The starting design was a 94-residue minibinder that laid two helices against a glutaredoxin from Betaproteobacteria. The structures and outcomes described here are computed: every verdict came from a model of the complex, and none from a binding experiment.

Target sequence: MYTSNFCPYCTHAEKLLNKKGLNNINKIFIDKSQDDLLQMIEITGRRTVPQIFINDQHIGGFDDLRKFDQSGELDKVISNSTI

Starting binder: GETYEYEYKLRMQALQIVDFVMKMASEYGEETLEEALEVLRDSASREGNFTIRRRDEDDSEILLALELIDKNGNVRAKIRIYRDGRSEMRFLPQ

Computed backbone of the complex, before any changes:
Amino acid sequence: MYTSNFCPYCTHAEKLLNKKGLNNINKIFIDKSQDDLLQMIEITGRRTVPQIFINDQHIGGFDDLRKFDQSGELDKVISNSTI
Amino acid sequence: GETYEYEYKLRMQALQIVDFVMKMASEYGEETLEEALEVLRDSASREGNFTIRRRDEDDSEILLALELIDKNGNVRAKIRIYRDGRSEMRFLPQ
């Protein structure tokens, strides 16, 4: 997950993922590294955080994650790839 | 110096707070405001720059009233978010 130091949407996304049992989240702080910001933009085409990846799939930002959860797709991905 | 940097950063964070609260209330409903407040407190705790205190107001037009408190216990910002989507921010010196 690409994130920044004060980011309520990033915190909310993390809490949603934790609630689903995904607690080992790799966080990349774009406010601490311009190279990581540029890499996020290159990979996603987006300049905002959060940007969330599950099993190398780009889910998107918080709204995209919430929709992915509401559709039941997040539960399917978790059941296929977690212990 | 440091005062201007802190105040600039705090102003930006206050705007992010208002945007987050308004989006949560308008798109996901007012019942999500307790969750939104918990998220905001956790975000502020991770930042370490301020803490958030909710204030009870006797005005039914106010959706949420917040104070941003620095590490010395000084109130540095007062935020009021109204049910009609208006917001008010007052920034206080140390």
């Amino acid at each position: 997950m690409y994130t920044s130091n004060f980011c309520p949407y990033c915190t909310h996304a993390e809490k949603l993922l934790n609630k689903k049992g995904l607690n080992n989240i790799n966080k990349i702080f774009i406010d601490k590294s311009q190279d990581d910001l540029l890499q996020m933009i290159e990979i996603t085409g987006r300049r905002t955080v959060p940007q969330i990846f599950i099993n190398d799939q780009h889910i998107g930002g918080f709204d995209d994650l919430r929709k992915f959860d509401q559709s039941g797709e997040l539960d399917k991905v978790i059941s296929n790839s977690t212990i | 110096g440091e005062t201007y940097e802190y105040e600039y950063k705090l102003r930006m964070q206050a705007l992010q707070i208002v945007d987050f609260v308004m989006k949560m209330a308008s798109e996901y409903g007012e019942e999500t405001l307790e969750e939104a407040l918990e998220v905001l407190r956790d975000s502020a705790s991770r930042e370490g720059n301020f803490t958030i205190r909710r204030r009870d107001e006797d005005d039914s037009e106010i959706l949420l009233a917040l104070e941003l408190i620095d590490k010395n216990g000084n109130v540095r910002a007062k935020i009021r978010i109204y049910r009609d989507g208006r917001s008010e921010m007052r920034f206080l010196p140390q």

The binder's first helix ran past the target's F6, P8, Y9 and H12, and the loop after it reached the target's F62, D63 and R66. The second helix covered the target's N5, F6, P8, T11, H12 and K15, while the binder's F50, on a strand, also touched that F6. Each step mutated the best design so far, called the baseline, and was compared with it. Mutations always refer to the binder.

Step 1 was F20Y, in the first helix, where the phenylalanine rested against the target's P8, Y9 and H12. The calculation strongly favored it, and it became the baseline. Y20 still packed on P8 and Y9 and now hydrogen-bonded to H12. The added hydroxyl probably gave the histidine a polar partner without sacrificing the ring's fit.

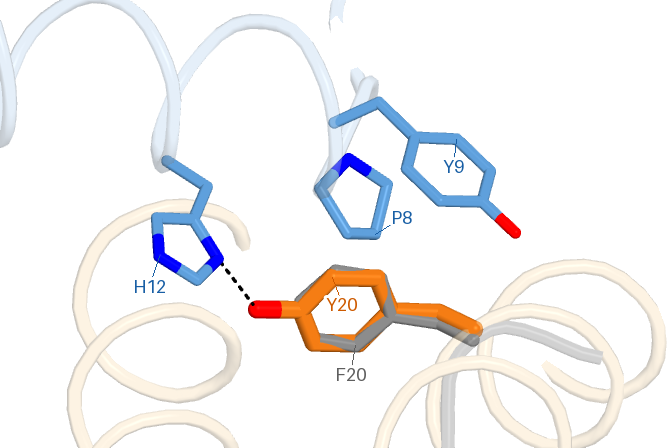
F20Y beside the target's P8, Y9 and H12, with the old side chain gray, the new one orange and target residues blue. Only one of the repeated predictions is pictured each time, with dashes for its possible hydrogen bonds; the description keeps to bonds found in a majority of the models.

Step 2 combined D19R, E27N and L40F. D19 had hydrogen-bonded to the target's Y9, E27 lay near the target's similarly charged D63, and L40 touched the target's P8. Predicted affinity was far lower, and the set was dropped. The model could not place this variant reliably, so there were no new contacts to interpret and no way to single out a cause.

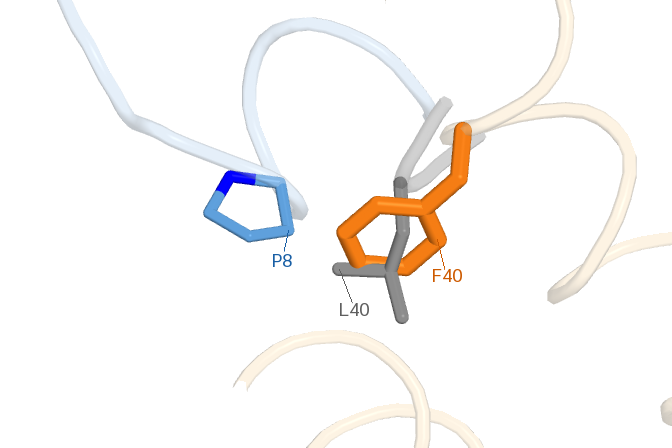
L40F and the target's P8.

Step 3 brought together Y20W, E38K and L40F. Y20 had engaged the target's P8, Y9 and H12, L40 sat against P8, and E38 had no consistent partner. This was predicted to be severely damaging, and the baseline stood. Again no dependable binding mode emerged. Two larger side chains near P8 may have crowded it, but neither was tested alone.

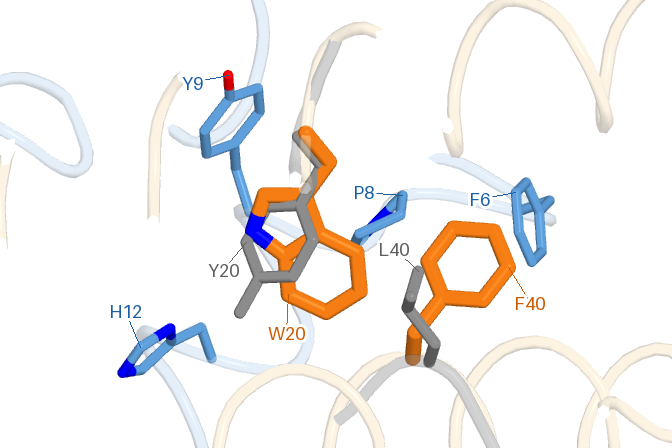
Y20W and L40F, overlaid on the earlier design's pose, with the target's F6, P8, Y9 and H12.

In step 4, K23E reversed the charge of a first-helix lysine that lay against the target's Y9 and formed a salt bridge with its D63. The calculation disfavored the change, so K23 stayed. The glutamate hydrogen-bonded to Y9, but that apparently did not make up for losing a positive charge beside an aspartate.

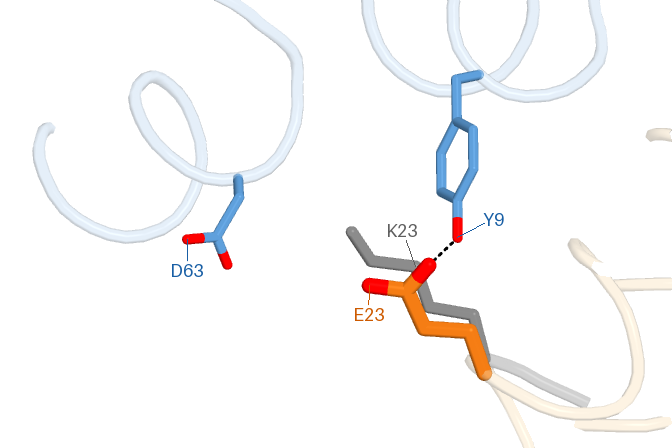
K23E with the target's Y9 and D63.

Step 5, I17Y, replaced a first-helix isoleucine that touched the target's F6. Predicted affinity fell sharply, and the mutation was discarded. Y17 contacted the target's P8 instead, while the binder's K23 lost its salt bridge and S43 lost its hydrogen bond to the target's T11. Such scattered changes suggest that the large ring shifted how both helices sat.

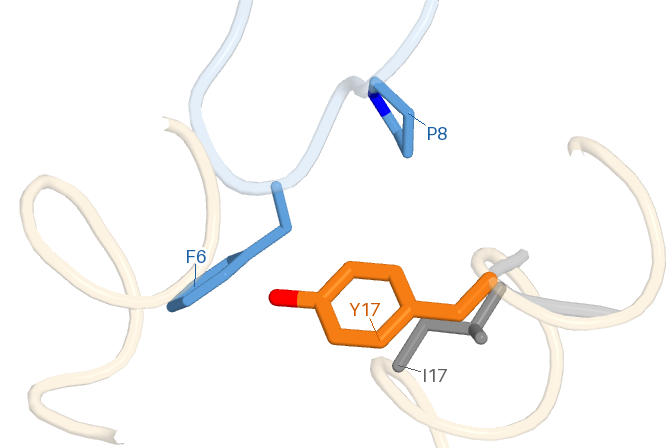
I17Y with the target's F6 and P8.

Step 6 was Y28F, in the loop, where the tyrosine hydrogen-bonded to the target's D63 and leaned on its R66. It was predicted to be tolerated, with essentially no change, and the baseline kept Y28. F28 held on to R66 without the hydrogen bond, so the hydroxyl seemed to contribute little.

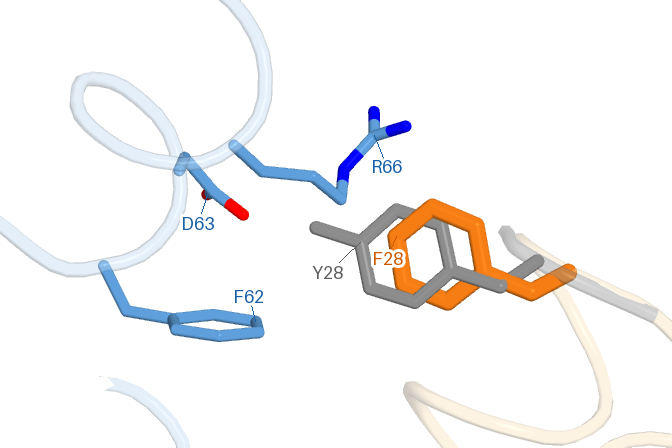
Y28F with the target's F62, D63 and R66.

Step 7, E27P, changed the loop glutamate that sat close to the target's D63. This was predicted to be advantageous and was carried forward. P27 made no lasting contact itself, but the binder's M24 now packed on the target's Y9, Y20 packed on its H12, and S43 hydrogen-bonded to the backbone of its C7. Meanwhile Y28 let go of D63 and R66. Relief of charge repulsion, a stiffer loop, or both could explain the gain.

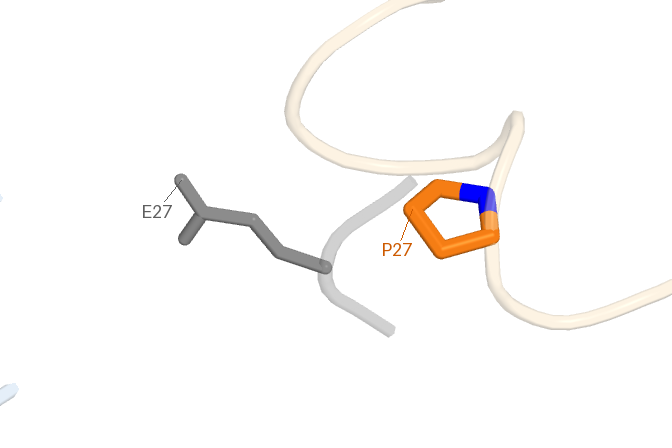
E27P, with the old binder overlaid on the new pose and no target residue near enough to draw.

Step 8 made three first-helix mutations: Q13M, D19K and M24Q. Q13 had touched the target's F6, D19 had hydrogen-bonded to its Y9, and M24 had lain against its Y9, F62 and R66. The calculation strongly disfavored the trio, and none was kept. M13 stayed on F6, K19 only grazed Y9, and Q24 hydrogen-bonded to Y9 and R66. Losing the aspartate's bond or putting an amide against aromatic rings might have been costly, but the effects could not be separated.

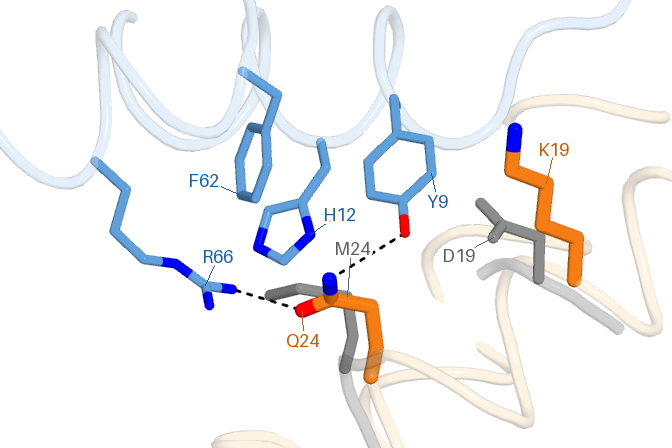
M24Q and D19K with the target's Y9, H12, F62 and R66.

Step 9 altered the second helix with R41Q, R46N and E47A. R41 had no regular target contact, R46 formed a salt bridge with the target's E14, and E47 made a backbone hydrogen bond with its N5. Predicted affinity was higher, and all three joined the baseline. Q41 remained out of contact, N46 only brushed the target's N5 and T11, and A47 packed on N5 and F6. A small nonpolar residue may suit that spot, though the gain belonged to the set as a whole. The salt bridge to E14 was evidently dispensable in this combination.

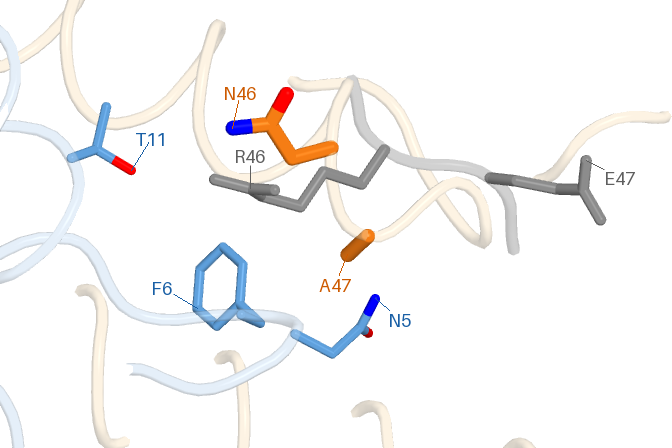
E47A and R46N with the target's N5, F6 and T11, the old binder overlaid on the new pose.

Step 10, M24A, shortened the methionine lying against the target's Y9 and F62. It was predicted to be damaging, and M24 was retained. Alanine reached neither ring, and the binder's D19 and K23 also lost their polar links to the target's Y9 and D63. The methionine probably both filled space and steadied this end of the helix.

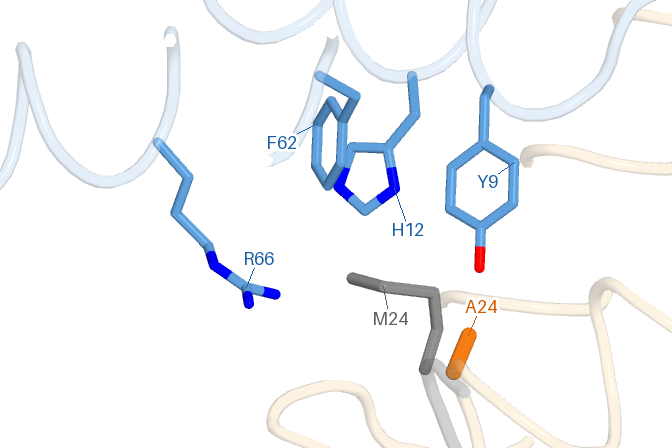
M24A with the target's Y9, H12, F62 and R66.

Step 11 was D19Y, at the aspartate hydrogen-bonded to the target's Y9. The variant had much lower predicted affinity and was set aside. Y19 packed against Y9, but ring contact appeared to be a poor substitute for a carboxylate that can accept a hydrogen bond from the tyrosine's hydroxyl.

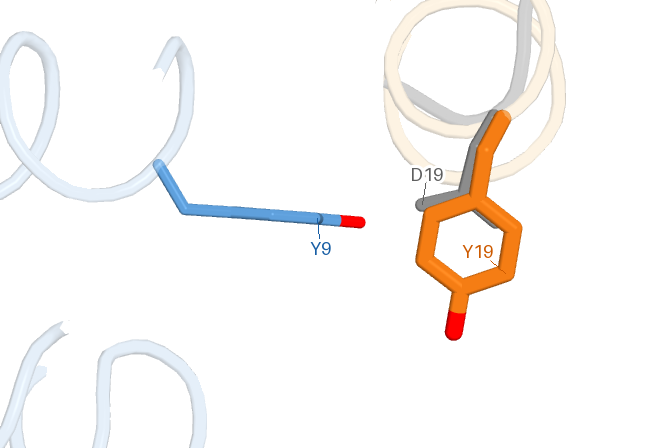
D19Y and the target's Y9.

In step 12, A44I enlarged a second-helix alanine that only just reached the target's F6. The calculation disfavored it heavily, leaving the baseline unchanged. I44 did pack on F6, but the binder's F50 lost its own contact with that ring. The extra bulk likely intruded on a space that was already well filled.

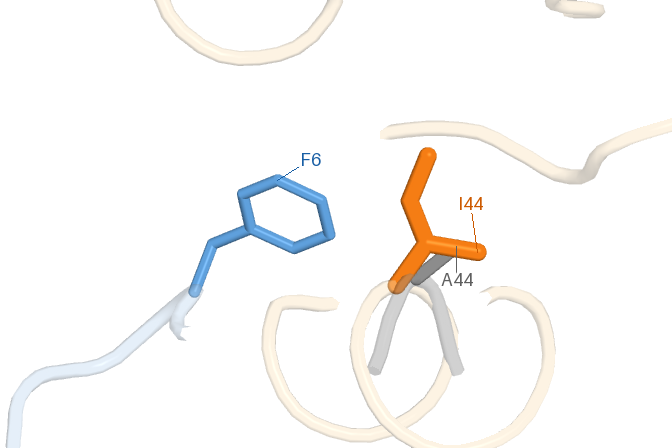
A44I and the target's F6.

Step 13, D19L, put a similarly sized nonpolar side chain in place of the aspartate bonded to the target's Y9. It was predicted to be highly damaging and was not adopted. L19 hardly touched Y9 and could not hydrogen-bond to it. Together with D19Y, this pointed to the aspartate's polar chemistry mattering more than size alone.

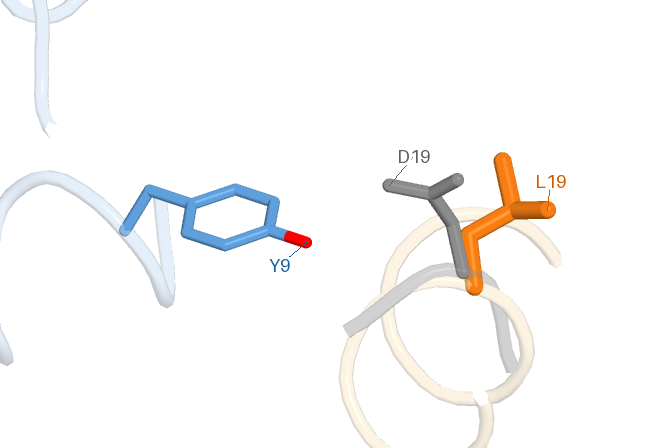
D19L and the target's Y9.

Step 14 combined I17L, M24E and A47E. I17 had contacted the target's F6, M24 its Y9 and F62, and A47 its N5 and F6. Predicted affinity dropped steeply, so the baseline held. L17 stayed on F6, while E47 touched only N5. E24 gained a hydrogen bond to Y9 and a salt bridge with the target's R66 but left F62, and the polar links from the binder's D19 and K23 disappeared. The new bonds may not have repaid those losses, although no single mutation could be blamed.

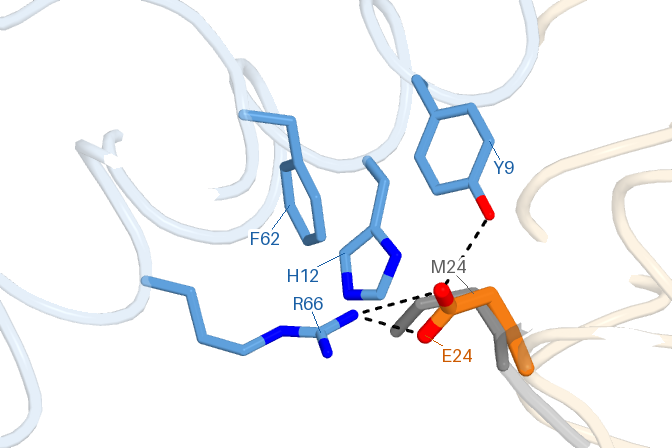
M24E with the target's Y9, H12, F62 and R66.

Step 15 introduced Y20F, K23R and S43E. Y20 had hydrogen-bonded to the target's H12, and K23 had paired with its D63. S43 had nestled against the target's F6 and P8 while hydrogen-bonding to its T11. The calculation came out strongly against this set, which was dropped. The modelled complex was too uncertain to read. Step 1 suggested that removing the Y20 hydroxyl had a cost, and a glutamate may also have been too large for the serine's place.

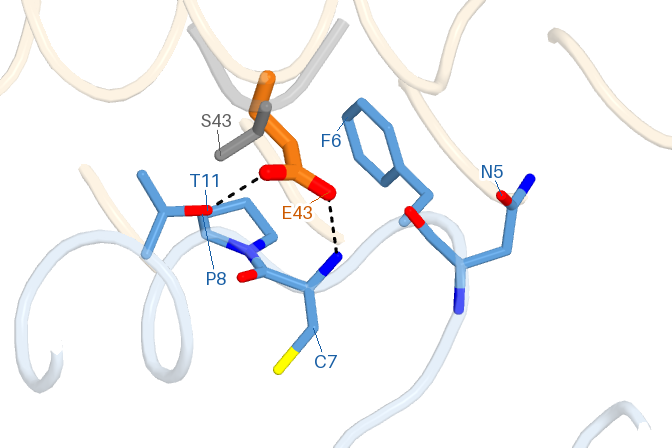
S43E with the target's N5, F6, C7, P8 and T11.

Step 16 was Q16M, at a first-helix glutamine that both packed on the target's F6 and hydrogen-bonded to its backbone. Predicted affinity was lower, and Q16 remained. Methionine preserved the packing but had no amide for the backbone bond, the likely source of the loss.

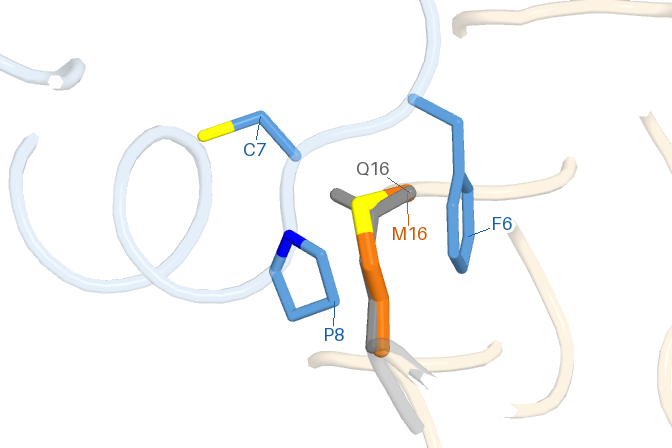
Q16M with the target's F6, C7 and P8.

Step 17, A47L, enlarged the alanine resting on the target's N5 and F6. The mutation was disfavored by the calculation and left out. L47 touched the same residues, so the contacts did not explain the difference.

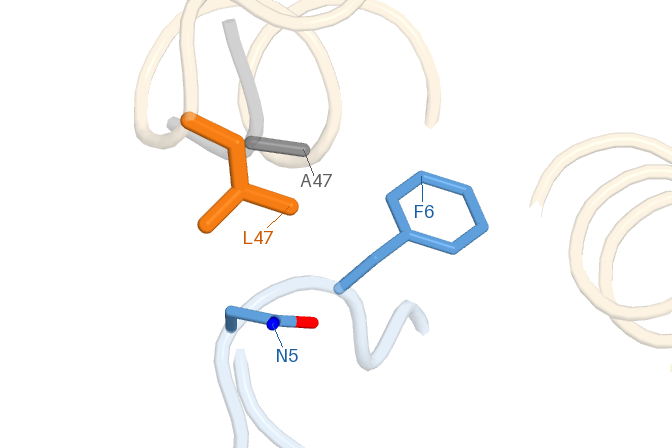
A47L with the target's N5 and F6.

Step 18 was A44M, at the alanine on the fringe of the target's F6. It was predicted to be damaging, and A44 was kept. Like isoleucine, methionine packed on F6 while the binder's F50 lost contact with it. Its flexibility may have made the penalty milder, but both results suggested little spare room.

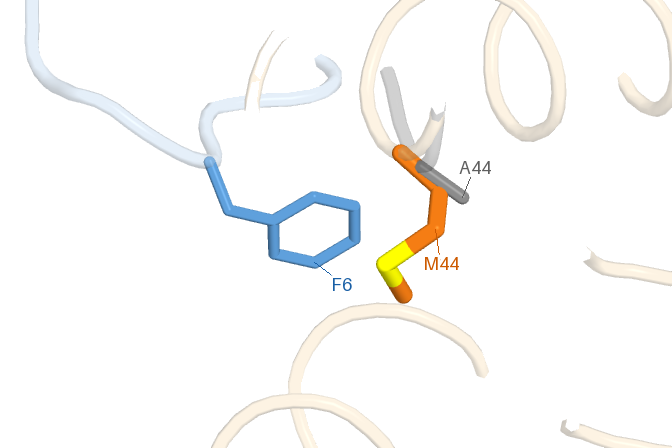
A44M and the target's F6.

The best design was the one from step 9, carrying F20Y, E27P, R41Q, R46N and E47A. Its interface was modelled with confidence, and its predicted affinity was far higher than that of the start.

Final binder: GETYEYEYKLRMQALQIVDYVMKMASPYGEETLEEALEVLQDSASNAGNFTIRRRDEDDSEILLALELIDKNGNVRAKIRIYRDGRSEMRFLPQ

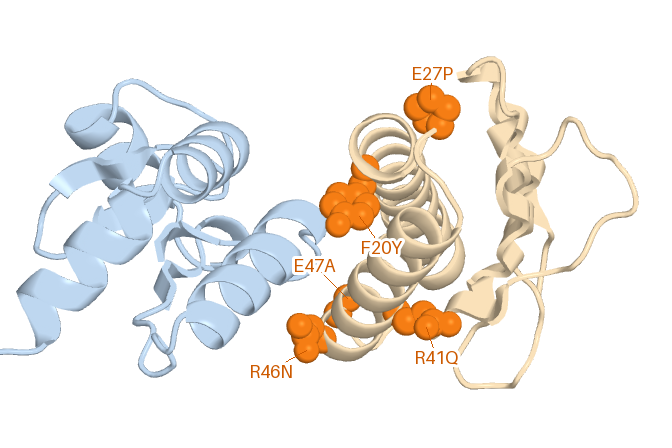
The whole final complex, with the target pale blue, the binder pale orange and side chains that differ from the start as orange spheres.

Overall, the predictions favored a close fit around the target's F6, P8 and Y9, secured by well-placed polar groups. The target's F6 was enclosed by the binder's Q13, Q16, I17, S43, A47 and F50. There, the calculation preferred an amide at 16 to reach the backbone, isoleucine over tyrosine at 17, and alanine at 44 and 47. Around the target's Y9 and H12, it favored aspartate at 19, tyrosine at 20, a positive lysine at 23 facing the target's D63, and a long nonpolar side chain at 24 reaching its F62. The binder's V39, L40, D42 and S43 covered the target's P8, T11 and K15, although none was mutated alone.

The predictions argued against added bulk near the target's F6, acidic residues at binder positions 23 and 27 near its D63, and trading the hydrogen bonds at 16 and 19 for nonpolar contact.